# Nanobody mutations at an interface with Cas6f

Target, the CRISPR-associated endonuclease Cas6f/Csy4 of Pectobacterium atrosepticum: MDHYIDIRVQPDPEFTASQLLNALFAKLHRVLGQLANGKIGISFPEVGKTLGECLRLHGTEDALSTLEKTSWLKGLRDYTQVSECKVVPNGVKFRTVRRVQLKSSAERLRRRSVSKGWLTAAEAAARIPDAVEKRSALPFVQIKSLSNGQMFFVFVEHGPLQNAPTAGRFSSYGLSTEATVPWF

Starting nanobody (VHH): QLQLVESGGGLVQPGGSLRLSCEASGFSILLEWMYWYRQAPGKQRELVAFIDIDGNAKYADSVKGRFTISRDNAKNTVYLQMNSLRPEDTAIYYCAKDDVIGYRPYHYWGKGTPVTVSS

In silico complex, binder last:
Amino acid sequence: MDHYIDIRVQPDPEFTASQLLNALFAKLHRVLGQLANGKIGISFPEVGKTLGECLRLHGTEDALSTLEKTSWLKGLRDYTQVSECKVVPNGVKFRTVRRVQLKSSAERLRRRSVSKGWLTAAEAAARIPDAVEKRSALPFVQIKSLSNGQMFFVFVEHGPLQNAPTAGRFSSYGLSTEATVPWF
Amino acid sequence: QLQLVESGGGLVQPGGSLRLSCEASGFSILLEWMYWYRQAPGKQRELVAFIDIDGNAKYADSVKGRFTISRDNAKNTVYLQMNSLRPEDTAIYYCAKDDVIGYRPYHYWGKGTPVTVSS
């Protein structure tokens, strides 16, 4: 994890930063799934209430070059600014960036009601609305299932800072519960 | 004022073909997944096909191999080419996109275009 590339979304009157980041993340997820090498991590250096406008790719120079050769940003080039591949600064700290799966109270209750035979799926949807659902304070992206087209959220948590890196593999989202990325 | 306007429906004999169009206005389809649904009388709306922003398509088993979804981002339009039509394809066909109001996902629907397949 000694190199990085910054990708900054470029919002305009037609597309918000959030819409562009969602599209960017979805395209990244697809290409990382195709590569299936576990060598590319991500972070959001401008994270706050939202994930911000910058997605930072982490890896070796070779891993990042392999990703770039796929031309995975096709269709978003006019809406993104991509940095050169840069060396990570000296003296940085490290952290995990992980997906947190938060199932709604409403979704869990609907599923249980159907599985127990108390309600049909249609009845559960009508009687147990999403309005009772607890919401996470974590920032997120919205993407769609590649298999069935259904929308879902990916909630992202940047873990506590640590002085030494932890090695490991990254998911097809570029996220890990154990492997760290440089934080700067 | 988002709008999805379907066209190209009509009456066709079994084995025939139709090409449906869905023209979007008030938003760009560039970053949208686009969907075709259909609803036969007395039945629930069912997914027919969808297409992602890169042009990758998925189809319901009942139409796979016969129907083709496509997009033309420059015309802000999505198409459904329907070949080898059968009487069971008779339905109102709806174009859709996803939307969110107050953190609630829903489909934004067009008005629909009727398709009747009968001899």

The site had two main parts. The target's Phe15, Leu20 and Tyr79 offered a nonpolar patch near the basic helix residues Lys27 and Arg30, while its Phe140 to Phe155 formed a hairpin of two strands and a turn. Numbering is sequential along each chain and follows no antibody scheme.

All structures were computer models, and every effect on binding was predicted from them rather than measured. Each variant was built on, and compared with, the best design so far, called the incumbent.

## The hairpin

The first mutation, Y35S, shortened a CDR1 tyrosine that lay against target Gly149 and hydrogen-bonded to its backbone. Predicted affinity fell sharply. The variant could not be placed reliably on the target, and serine was probably too short to reach the turn.

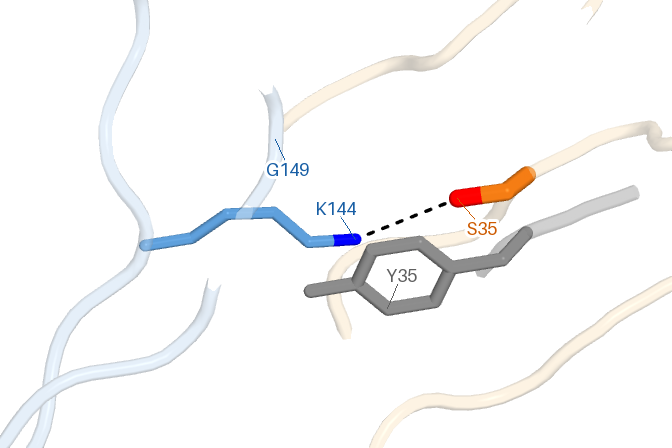
Y35S with target Lys144 and Gly149; close-ups show the old side chain in gray, the new one in orange and target residues in blue. In every panel, a dashed line is a polar contact in that particular model; some don't hold up in repeat predictions, and the text doesn't count them.

P105I replaced a CDR3 proline that only grazed target Met151. Predicted affinity was far lower, and no dependable binding geometry emerged. So faint a contact did not explain the loss, but the proline ring may have held CDR3 in shape.

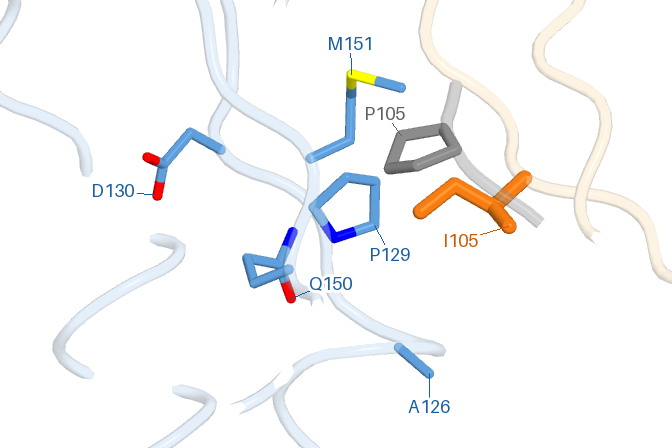
P105I with target Ala126, Pro129, Asp130, Gln150 and Met151.

W33F and Y103S came together. Trp33 in CDR1 had covered target Lys144, Ser145, Leu146 and Gly149, and Tyr103 in CDR3 had rested on target Phe140. Predicted affinity fell. Phe33 kept only Lys144 and Gly149, while Ser103 met target Ala131. The binder also shifted, gaining some contacts but losing others, including its Tyr35 hydrogen bond. Either smaller side chain could have been responsible.

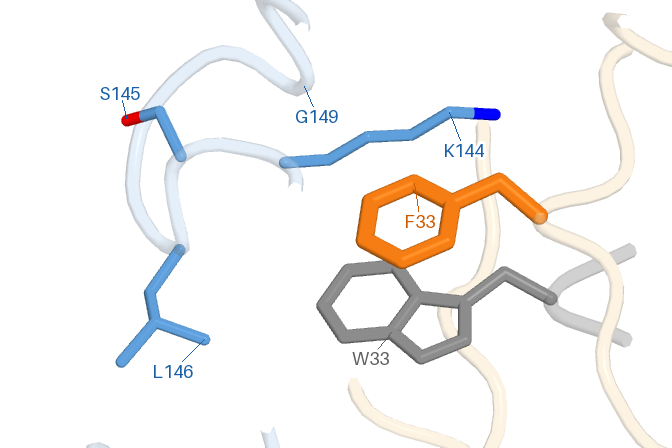
W33F with target Lys144, Ser145, Leu146 and Gly149.

Y103D put an acid in place of the ring that touched target Phe140. This variant had lower predicted affinity than the incumbent. Asp103 formed a salt bridge with target Arg135, but the Phe140 contact disappeared and binder Val100 left target Met151. The ion pair apparently did not repay the lost nonpolar packing.

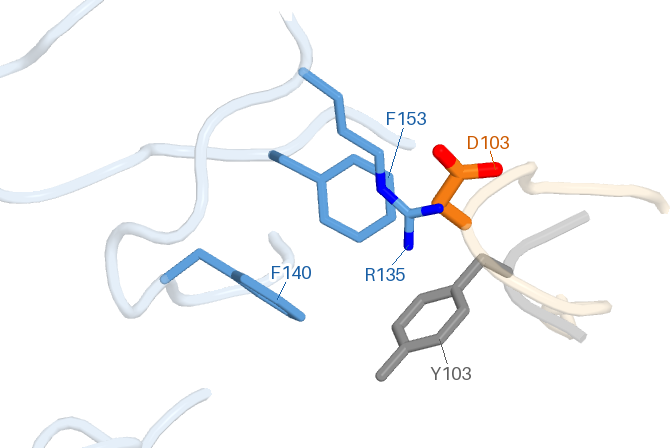
Y103D with target Arg135, Phe140 and Phe153.

## The helix and the Phe15 patch

L31Y enlarged a CDR1 leucine nestled against target Phe15 and Leu20. A large fall in predicted affinity followed. The modelled complex was too uncertain to interpret, though tyrosine may have been too bulky or polar for this spot.

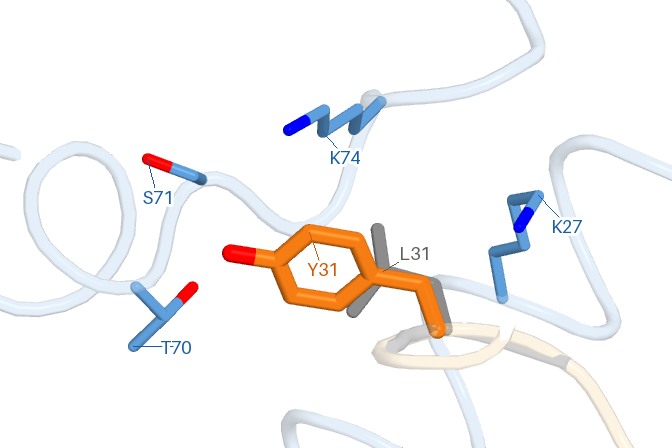
L31Y, with the old binder laid onto the new pose, and target Lys27, Thr70, Ser71 and Lys74.

In CDR2, N56E introduced a negative charge where asparagine had leaned on target Arg30. Predicted affinity was about the same, so the incumbent stayed. Glu56 merely brushed that arginine, while binder Asp54 gained a salt bridge to it. With binder Asp52 already paired there, another acid perhaps had little to add.

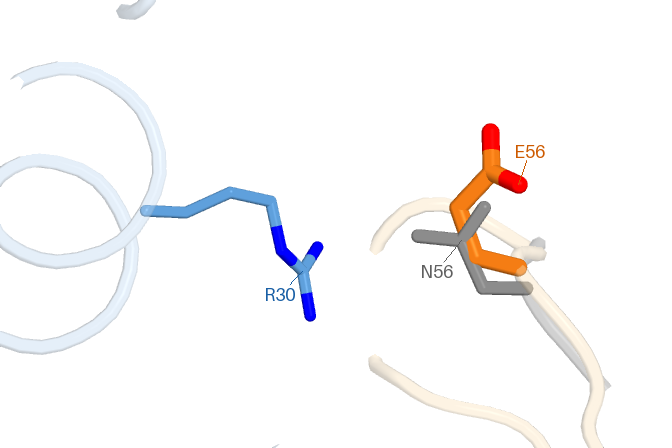
N56E with target Arg30.

S28H changed a CDR1 serine in contact with target Glu14 and Phe15. Predicted affinity hardly moved, and the mutation was not kept. His28 retained only Phe15, and the backbone of binder Gly102 gained a hydrogen bond to target Lys134. The position seemed to tolerate a larger residue without benefiting from it.

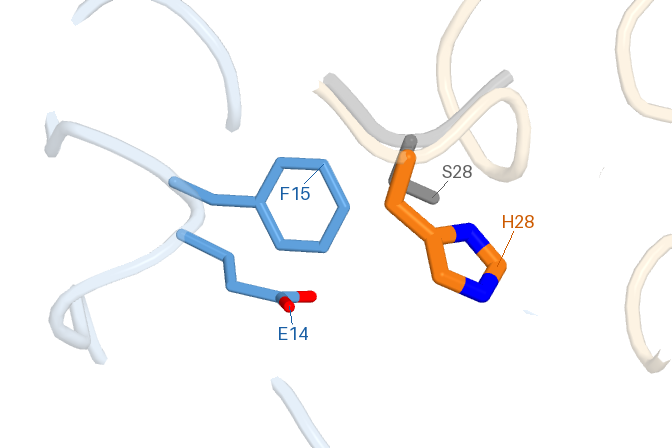
S28H with target Glu14 and Phe15.

## CDR3 and CDR1 around the hairpin and Tyr79

P105N placed a polar amide where the binder's proline had skimmed target Met151. Predicted affinity was lower, with no trustworthy placement of the binder. Since both a polar and a nonpolar replacement had lost ground, proline's constraint on the backbone looked like the useful feature.

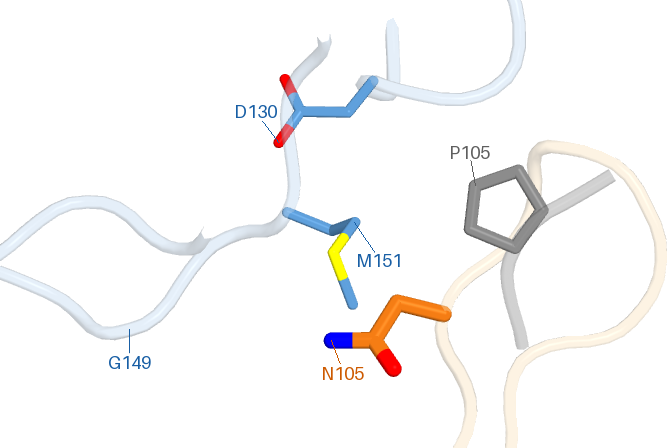
P105N with target Asp130, Gly149 and Met151.

D98I swapped a CDR3 aspartate, which lay against target Lys144 and Met151, for a branched hydrocarbon. Predicted affinity rose, and this variant became the incumbent. Ile98 touched target Lys144, Gly149 and Met151 only lightly, so contacts alone did not explain the gain. The aspartate had made no salt bridge with the lysine, and removing an unpaired charge beside methionine may have reduced the cost of shedding water.

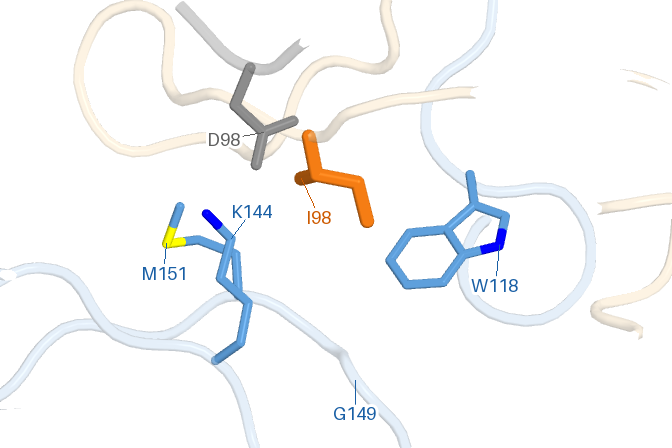
D98I with target Trp118, Lys144, Gly149 and Met151.

L30R and Y103R added two arginines. In the incumbent, CDR1 Leu30 touched target Phe15 and Tyr79, and Tyr103 now sat on target Phe153. Predicted affinity was slightly higher, and both mutations were carried forward with D98I. The binder's new Arg30 lay against Tyr79 and hydrogen-bonded to it. Arg103 stretched over target Phe140 and Phe153 and hydrogen-bonded to the backbone of target Ser136. Arginine can rest on aromatic rings while donating hydrogen bonds, which may have suited both places, but the small gain could not be assigned to either.

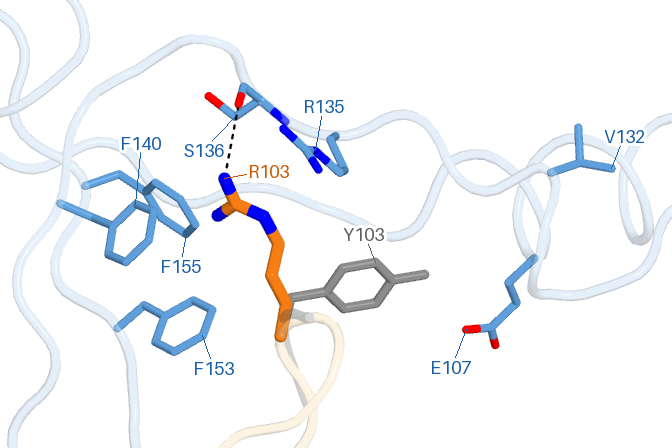
Y103R with target Glu107, Val132, Arg135, Ser136, Phe140, Phe153 and Phe155.

W33E and I98Q made two binder positions polar. Trp33 had spanned target Lys144 to Leu146 and Gly149, and Ile98 had by now settled on target Met151. Predicted affinity fell steeply, and the binder found no convincing position. Loss of nonpolar cover over the hairpin was a plausible cause, although the two mutations could not be separated.

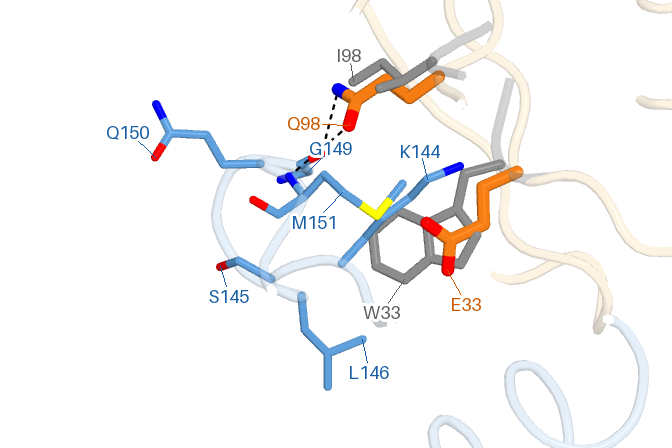
I98Q and W33E with target Lys144, Ser145, Leu146, Gly149, Gln150 and Met151.

I98S and R103S trimmed the isoleucine on target Met151 and the arginine that reached target Ser136, Phe140 and Phe153. The result was lower predicted affinity. Both serines made only glancing contacts, Ser98 with target Lys144 and Gly149, and Ser103 with target Arg135 and Phe153. Binder Arg30 traded its hydrogen bond with target Tyr79 for one to the Gly75 backbone and a salt bridge with Asp78. These apparently could not offset the thinner CDR3 packing.

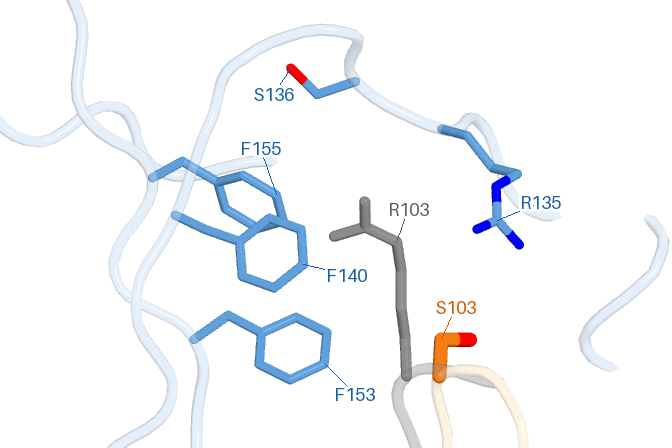
R103S with target Arg135, Ser136, Phe140, Phe153 and Phe155.

W33F, this time alone, shrank the ring system covering target Lys144, Ser145, Leu146 and Gly149. Predicted affinity fell. Phe33 again missed Ser145 and Leu146, and a new salt bridge from binder Glu32 to target Lys144 did not make up the difference. The breadth of tryptophan seemed to matter beyond its being aromatic.

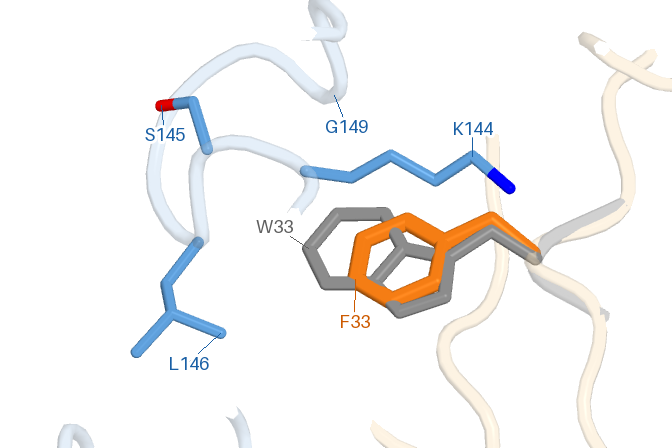
W33F, with the old binder laid onto the new pose, and target Lys144, Ser145, Leu146 and Gly149.

R103S by itself removed the side chain that bonded to the backbone of target Ser136 and lay across Phe140 and Phe153. Against the incumbent, predicted affinity was lower. Ser103 touched target Arg135 and hydrogen-bonded to it through its own backbone, but left both phenylalanines. As with aspartate, a short residue here probably could not reach the aromatic patch.

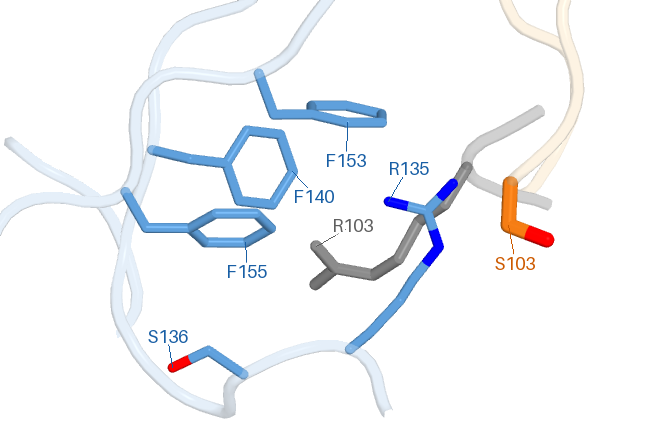
R103S with target Arg135, Ser136, Phe140, Phe153 and Phe155.

I98Y set an aromatic ring where isoleucine had contacted target Met151. Predicted affinity rose, making this variant the incumbent. Tyr98 kept Met151 and added target Lys144 and Gln150, although binder Val100 lost touch with target Gln142. The broad, uncharged ring likely covered more of the hairpin without restoring the aspartate's charge.

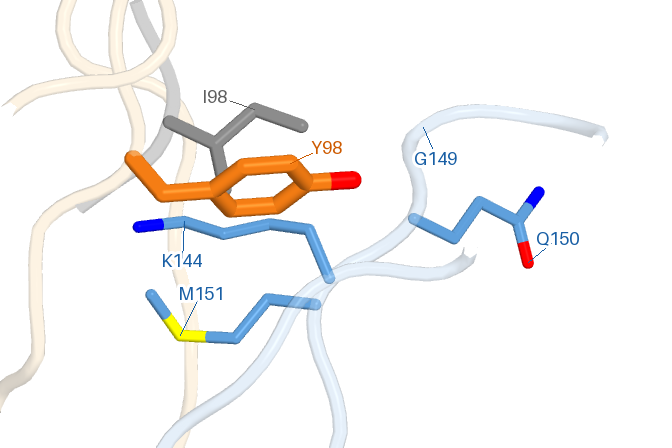
I98Y with target Lys144, Gly149, Gln150 and Met151.

## The whole interface

The best design overall carried L30R, D98Y and Y103R. Its predicted affinity was far higher than that of the starting nanobody, and its interface was modelled with moderate confidence.

Final nanobody: QLQLVESGGGLVQPGGSLRLSCEASGFSIRLEWMYWYRQAPGKQRELVAFIDIDGNAKYADSVKGRFTISRDNAKNTVYLQMNSLRPEDTAIYYCAKYDVIGRRPYHYWGKGTPVTVSS

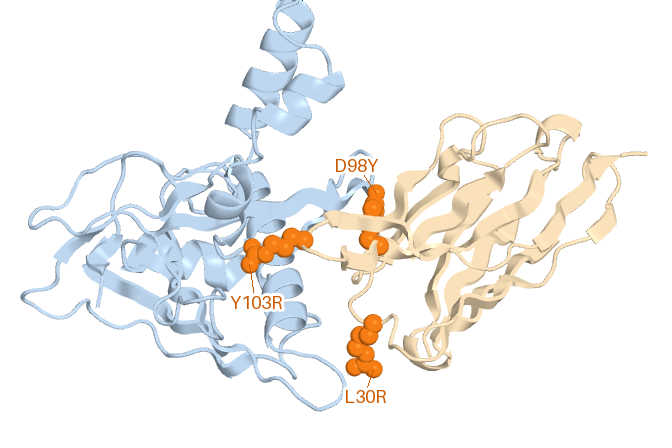
The whole final complex, with the target in pale blue, the binder in pale orange and the side chains that differ from the start as orange spheres.

The predictions favored broad coverage of the target's hairpin. On the binder, this meant tryptophan at 33, tyrosine at 35 to reach the target's Gly149 backbone, and a large uncharged residue at 98, with tyrosine the best of those tried. Position 103 did best with a side chain long enough to lie on target Phe140 and Phe153. Arginine there, together with arginine at binder position 30, had a slight edge.

The predictions also favored keeping binder Leu31 on the nonpolar patch and Pro105 in CDR3. Binder Asp52 and Asp54 paired with target Arg30 and Lys27, but were never varied, while positions 28 and 56 each tolerated the one substitution tried. The changes to avoid were shrinking the side chains over the hairpin, putting a bulky ring at 31, replacing the proline, and giving up nonpolar packing for a salt bridge.